# Side-chain swaps in a minibinder for a multidrug resistance outer membrane protein

The target was a multidrug resistance outer membrane protein from Enterobacteriaceae.

Target sequence: MNANLEGTRAASNMMIERYNQSVLNAVRDVAVNGTRLQTLNDEREMQAERVEATRFTQRAAEAAYQRGLTSRLQATEARLPVLAEEMSLLMLDSRRVLQSIQLMKSLGGGYQASPVVEKK

Starting minibinder: MEDIIRKLERLIRETKSHIRDIRRDNPPNDEKAQRNIRKLEKIIEGFRDLLKELKRVNDDLNDDRRRRRR

Modelled complex:
Amino acid sequence: MNANLEGTRAASNMMIERYNQSVLNAVRDVAVNGTRLQTLNDEREMQAERVEATRFTQRAAEAAYQRGLTSRLQATEARLPVLAEEMSLLMLDSRRVLQSIQLMKSLGGGYQASPVVEKK
Amino acid sequence: MEDIIRKLERLIRETKSHIRDIRRDNPPNDEKAQRNIRKLEKIIEGFRDLLKELKRVNDDLNDDRRRRRR
């Protein structure tokens, strides 16, 4: 009799605590994935600047070759840094797509649509 | 040079694997999944273009070295 009432209250309290823990985990997941995506966006902006710097150097090397000031080998070698930095930019773009998928999954977990969840 | 070529080839394979994962995990008419797949396919095309150009530059460097170092 007292055991039945206490068992019902304990089960209800346990379900409330499990619900609260699920909400906190979902909020944490959104925050973590959002921060990771912001970091990748910042890295992409920095990498885009590196690509432009190597493109400028390559264009200068090509112009010097066309004017007879340097060898064709020097102009060709200047293309390698451009390709390496463009590869890194594409790697960041791929990581950004994958991270956006992870962020969307954390938002679609059932709890992230509520503004109250984001305040935690 | 061969390290960079091998890295590009690996990146292409990994990106293709991610596309397969998205197709497995989503209905085939999911508009958001299809947009993400198209973004990754464009990135694969970018990697392939870089791979072609890297091979051309490597061939040019090898030809130039042979002609100039003789």

All structures here were predicted, and every binding outcome was computed from those models rather than measured.

## Round 1: His18Asn

His18, on the binder's first helix, rested against the target's Leu98. Replacing it with asparagine was predicted to strengthen binding, and this variant became the template.

Asn18 still touched Leu98, while the binder's Leu40 gained a contact with the target's Ser94. The smaller side chain may have let the helices settle closer to the target.

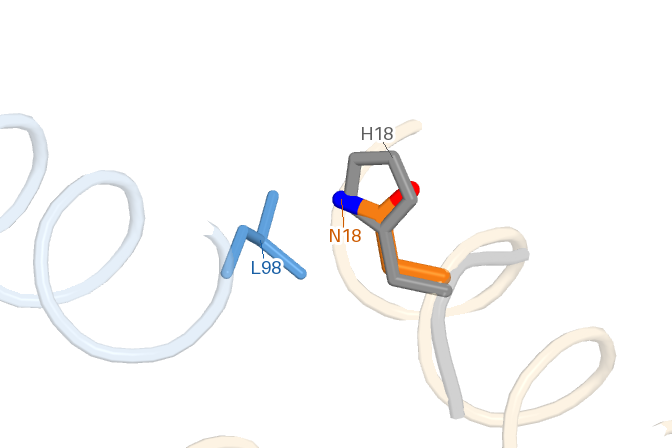
His18Asn beside the target's Leu98, with the old side chain in gray, the new one in orange and target residues in blue. Dashes in these pictures mark polar contacts in a single prediction; the text follows the consensus of the predictions, so the two can differ.

## Round 2: Leu8Ala and Glu53Asp

The binder's Leu8, on the first helix, packed against the target's Met87. Glu53, on the second, formed a salt bridge with the target's Arg79 and leaned on Leu83. Shortening both was predicted to weaken binding, so the template stayed.

Ala8 hardly reached Met87, and Asp53 kept Leu83 but lost the salt bridge. The binder's Phe47 picked up Met87, while Leu40 let go of Ser94. Thinner hydrophobic packing was a plausible cause, though the two swaps' effects could not be separated.

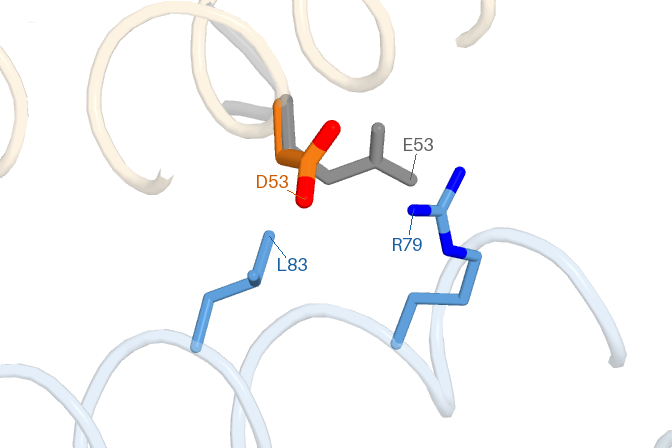
Glu53Asp with the target's Arg79 and Leu83.

## Round 3: Thr15Val

Thr15, on the binder's first helix, only grazed the target's Ser94. With valine there, the model predicted much weaker binding, and the swap was dropped.

Val15 grazed Ser94 too, so the contacts did not explain the loss. Valine has nearly threonine's shape, with a methyl in place of the hydroxyl, which suggests that the polar group mattered to the local fold or fit.

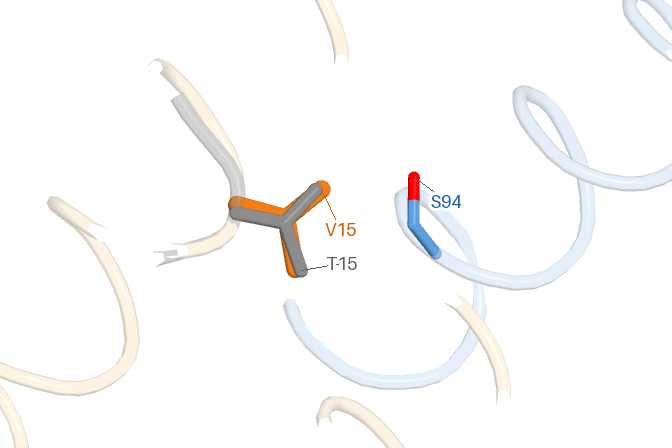
Thr15Val next to the target's Ser94.

## Round 4: Asn36Pro and Lys39Asp

On the binder's second helix, Asn36 lay against the target's Val97 and Ile101, and Lys39 also touched Val97. Proline and aspartate at these positions were predicted to weaken binding sharply. Neither was kept.

The variant could not be placed reliably on the target. Proline lacks the backbone NH that a helix uses for hydrogen bonding, while aspartate reverses lysine's charge and removes most of its greasy stem. Either could have upset the fit around Val97.

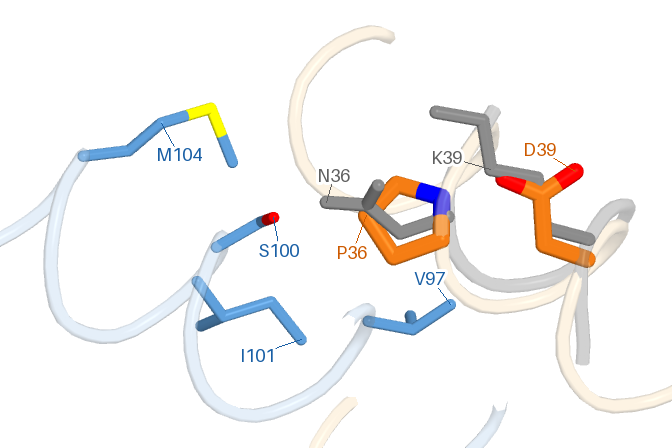
Asn36Pro and Lys39Asp with the target's Val97, Ser100, Ile101 and Met104.

## Round 5: Thr15Leu and Glu53Leu

Leucine replaced both the binder's Thr15, which brushed the target's Ser94, and Glu53, which paired with Arg79 and touched Leu83. Predicted binding weakened greatly, and the template was retained.

Again the model found no trustworthy binding arrangement. Since valine alone had fared poorly at position 15, a second hydrophobic replacement there was a reasonable suspect, but Glu53Leu may have contributed.

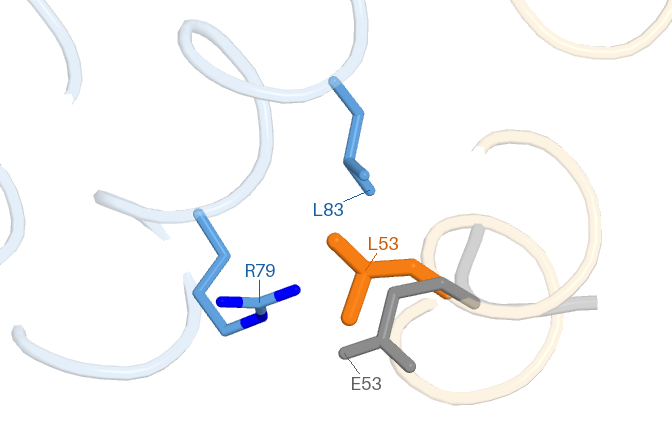
Glu53Leu near the target's Arg79 and Leu83, with the variant overlaid on the template's pose.

## Round 6: Leu54Glu

Leu54, on the binder's second helix, sat against the target's Leu83. Glutamate here left predicted binding about the same and was not adopted.

The binder, however, took a different pose, with Glu54 hydrogen-bonded to the target's Ser94, about three helical turns from Leu83. Burying a carboxylate against leucine is costly, which may explain the move. The even outcome therefore did not show that the original interface tolerated a charge here.

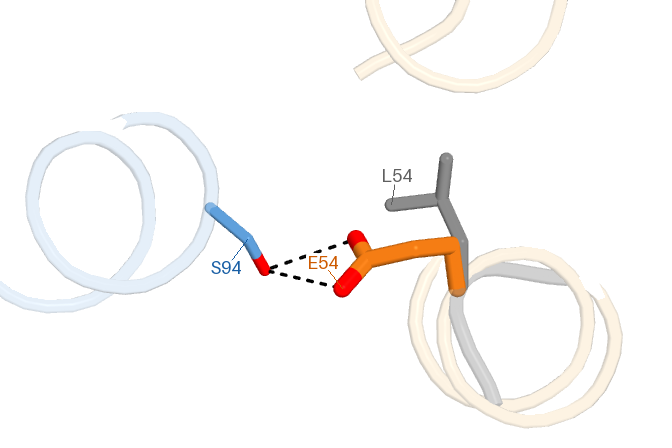
Leu54Glu and the target's Ser94, with the previous binder overlaid on the new pose.

## Round 7: Lys32Phe

Lys32, near the start of the binder's second helix, made only glancing contact with the target's Met104. Phenylalanine was predicted to strengthen binding and entered the template alongside Asn18.

The ring packed against the target's Ser100, Ile101 and Met104. At the helix's other end, the binder's Asp64 also came to touch the target's Leu73. A broad nonpolar ring probably covered the isoleucine and methionine better than a flexible, charged lysine could.

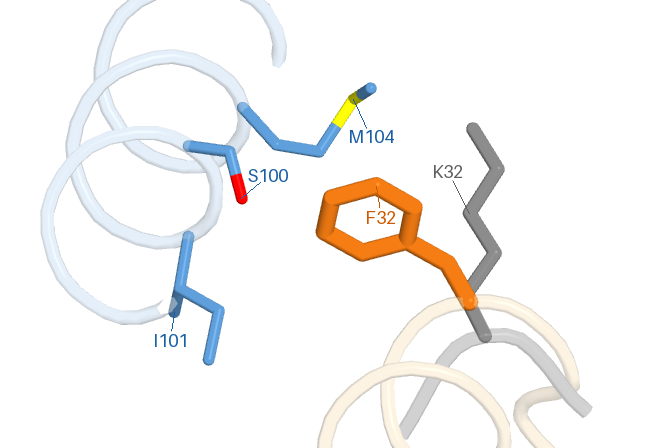
Lys32Phe with the target's Ser100, Ile101 and Met104.

## Round 8: Lys7Gln and Asp64Leu

The binder's Lys7, on the first helix, touched the target's Met87 and Met91. Asp64, late in the second helix, lay against the target's Leu73. Together, the swaps were predicted to strengthen binding, and both were carried forward.

Gln7 touched only Met87, while Leu64 packed against Arg72 as well as Leu73. The binder's Arg65 gained a salt bridge with the target's Glu77, although Phe32 lost Ser100 and Phe47 lost Met91. Leucine seemed a more natural partner than aspartate for Leu73 and the hydrocarbon stem of Arg72, but neither swap was tested alone, so the credit belonged to the pair.

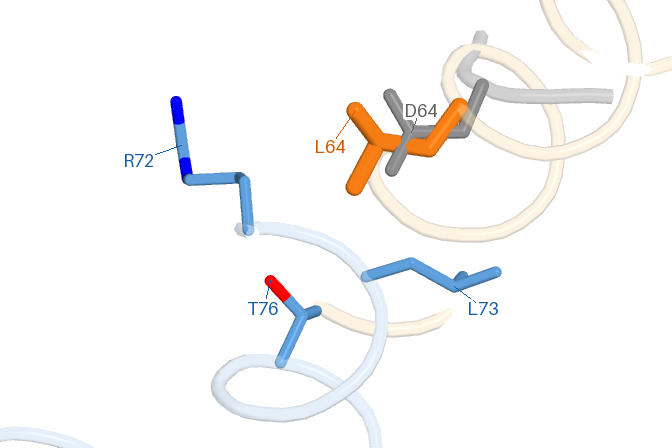
Asp64Leu with the target's Arg72, Leu73 and Thr76.

## Round 9: Pro27Asp and Gly46Glu

Pro27, in the loop between the binder's helices, had no consistent target contact, and Gly46, on the second helix, scarcely met the target's Leu90. The pair of acidic replacements made little difference to predicted binding and was set aside.

Asp27 likewise had no regular partner. Glu46 packed against Leu90, and the binder's Val57 gained the target's Leu83. These extra contacts may have been too peripheral to matter, or the swaps may have offset each other.

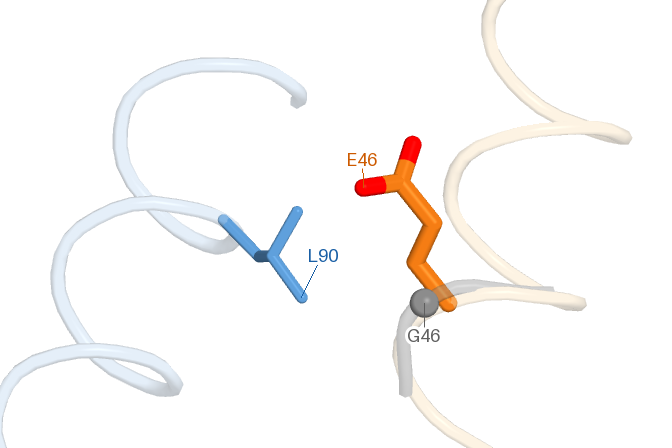
Gly46Glu beside the target's Leu90.

## Round 10: Asn36Leu

The binder's Asn36 still rested on the target's Val97 and Ile101. Changing it to leucine was predicted to weaken binding severely, and the template kept asparagine.

The binder adopted another pose, with Leu36 against the target's Thr76, Glu77 and Leu80, far along the helix. Leucine might have looked ideal for two hydrophobic neighbors, but asparagine's compact, polar side chain may have helped set the binder's alignment. That reading also fit the earlier variant containing Pro36.

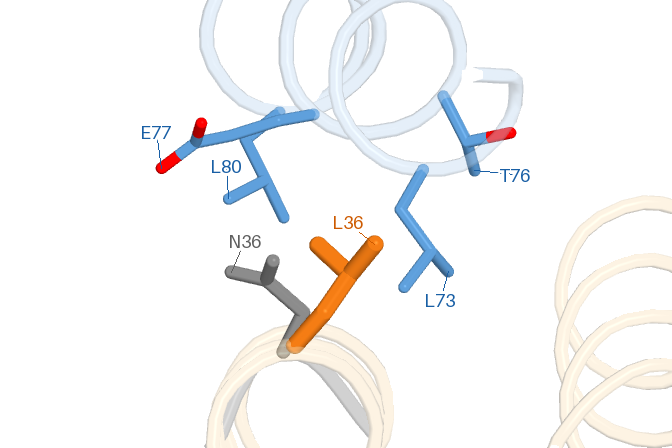
Asn36Leu with the target's Leu73, Thr76, Glu77 and Leu80, the previous binder overlaid on the new pose.

## Round 11: Ile4Thr

Ile4, early in the binder's first helix, touched the target's Met87. With threonine, predicted binding was essentially unchanged, so isoleucine stayed.

Thr4 held the same contact, and the binder's Phe47 regained the target's Met91. Threonine keeps isoleucine's beta branch and a methyl group, which was apparently enough this near the end of the chain.

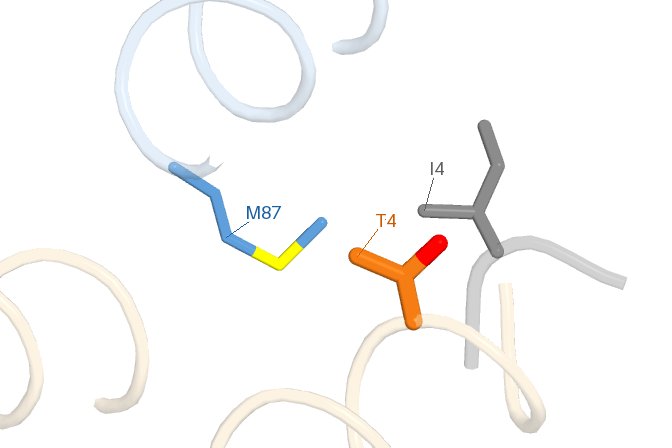
Ile4Thr against the target's Met87.

## Round 12: Phe47Tyr

Phe47, midway along the binder's second helix, packed against the target's Leu90. Tyrosine was predicted to neither strengthen nor weaken binding appreciably, and it was not taken up.

Tyr47 lay on Leu90 as well. The ring presumably did the same job, with room for a hydroxyl that brought no evident benefit.

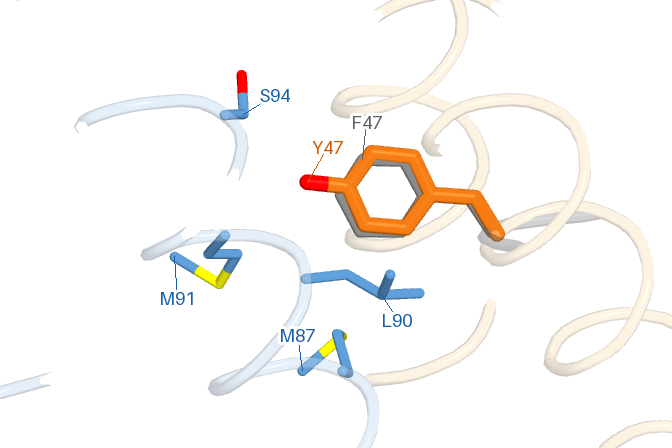
Phe47Tyr with the target's Met87, Leu90, Met91 and Ser94.

## Round 13: Gln7Glu and Leu40Arg

The binder's Gln7 touched the target's Met87, and Leu40, on the second helix, sat against Ser94 and Val97. Introducing the two charges was predicted to weaken binding by a wide margin, and both were discarded.

Glu7 kept Met87, while Arg40 retained only Val97. The binder's Phe47 regained Met91, but its first helix came loose: Leu11 lost Met87, Asn18 lost Leu98 and Ile22 lost Ile101. A long, charged arginine in a snug leucine site could have pried that helix away, though Glu7 could not be cleared of blame.

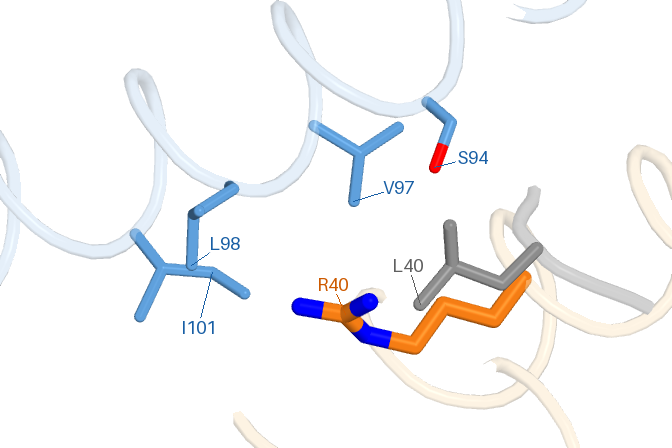
Leu40Arg with the target's Ser94, Val97, Leu98 and Ile101.

## Round 14: Phe47Val and Leu50Ala

The binder's Phe47 covered the target's Leu90, and Leu50, one turn along, nestled among Glu86, Met87 and Leu90. Trimming both was predicted to weaken binding, leaving the template as it was.

Val47 still reached Leu90, but Ala50 lost its former partners and merely brushed the target's Leu83. The binder's Gln7 and Leu11 lost Met87, and Leu40 lost Ser94. Removing so much hydrophobic bulk probably left the middle of the interface underfilled.

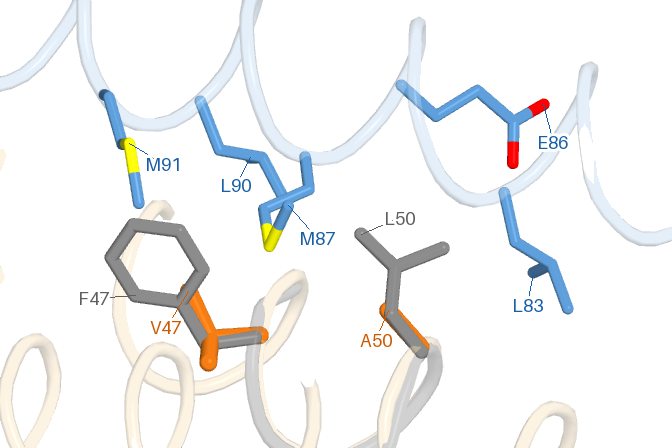
Leu50Ala and Phe47Val with the target's Leu83, Glu86, Met87, Leu90 and Met91.

## Round 15: Leu61Val

In the template, Leu61 on the binder's second helix touched the target's Thr76, Glu77 and Leu80. Predicted binding held about level with valine, which was not kept.

Val61 retained Thr76 and Glu77 but fell short of Leu80. The loss may have been cheap because the binder's Met1 and Val57 also covered that leucine in the template.

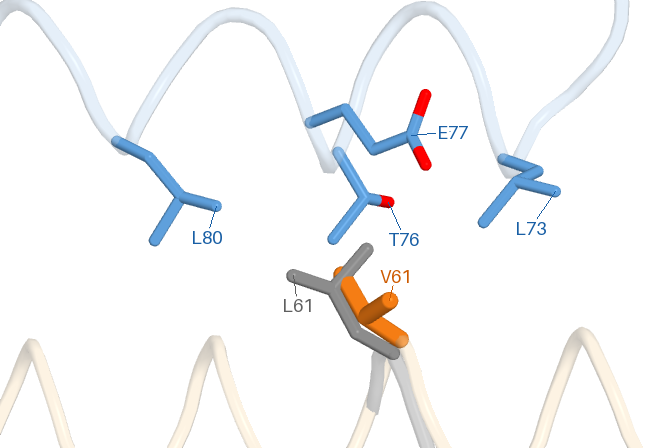
Leu61Val with the target's Leu73, Thr76, Glu77 and Leu80.

## Round 16: Glu53Asn

The binder's Glu53 still paired with the target's Arg79 and leaned on Leu83. Asparagine produced no real change in predicted binding, and glutamate remained.

Asn53 kept Leu83 and gave up the salt bridge. Exposed ion pairs often add little because water competes for both charges. In hindsight, this pointed toward Leu8Ala and Thr15Leu as the likelier problems in rounds 2 and 5, without proving it.

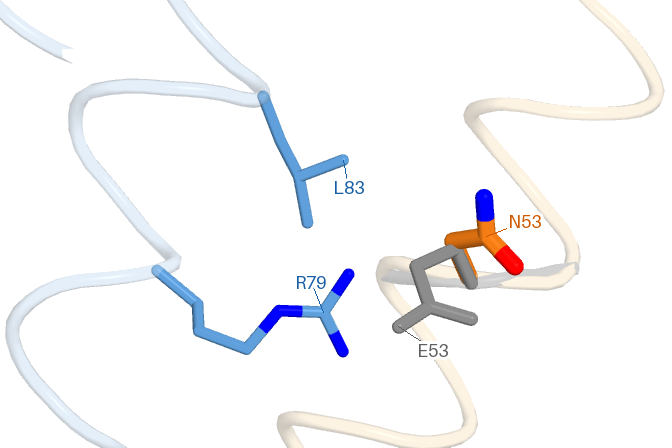
Glu53Asn with the target's Arg79 and Leu83.

## Round 17: Leu50Pro

The binder's Leu50 lay among the target's Glu86, Met87 and Leu90. Proline in its place was predicted to weaken binding drastically and was rejected.

Pro50 touched only Met87. The binder's Ile4, Gln7 and Leu11 all lost that methionine, while Leu54 gained it and Leu40 gained Leu98. Like the Ala50 variant, this one lacked leucine's bulk and lost first-helix contacts, and proline probably distorted the second helix too.

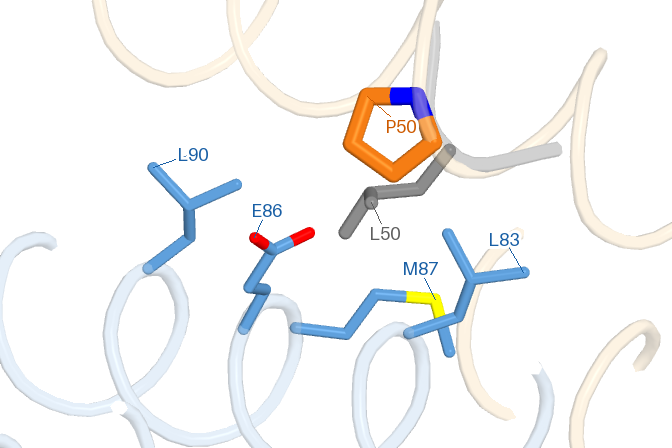
Leu50Pro with the target's Leu83, Glu86, Met87 and Leu90.

## The final design

The best design overall was the template from round 8, carrying Lys7Gln, His18Asn, Lys32Phe and Asp64Leu. It was predicted to bind far more strongly than the starting minibinder, with a confidently modelled interface.

Final sequence: MEDIIRQLERLIRETKSNIRDIRRDNPPNDEFAQRNIRKLEKIIEGFRDLLKELKRVNDDLNDLRRRRRR

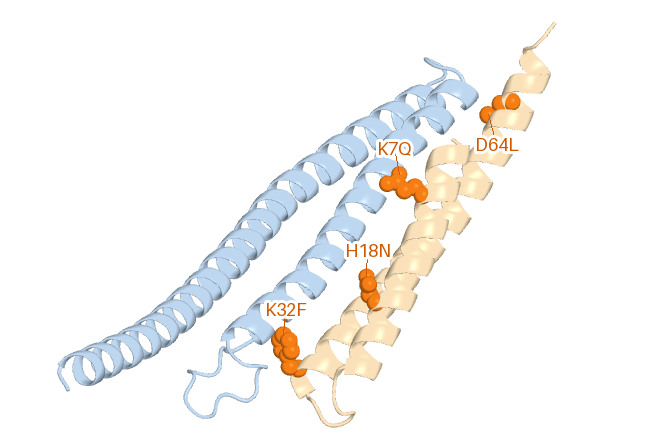
The whole final complex, with the target in pale blue, the binder in pale orange and side chains that differ from the start as orange spheres.

## What this target wants from a binder

The predictions favored covering a long, mostly hydrophobic helical face, from the target's Leu73 to Met104. Its center, around Met87 and Leu90, was held by the binder's Leu8, Leu11, Phe47 and Leu50, with Leu40 nearby on Val97. Substantial nonpolar side chains appeared to suit these positions, and tyrosine also served at 47, though much of the evidence came from paired swaps.

At the ends, the models favored phenylalanine at binder position 32 against the target's Ile101 and Met104, and leucine at 64 against Arg72 and Leu73, the latter tested only with Gln7. They also preferred compact polar residues in places: threonine at binder position 15 and asparagine at 18 and 36. Positions 4 and 61 tolerated smaller side chains, and the salt bridge from 53 appeared dispensable.

The predictions argued against proline within the second helix, hollowing out the center, hydrophobic replacements at 15 or 36, and the pairing of Glu7 with Arg40. They favored filling out hydrophobic contacts at the ends while preserving both the packed center and the small polar residues beside it.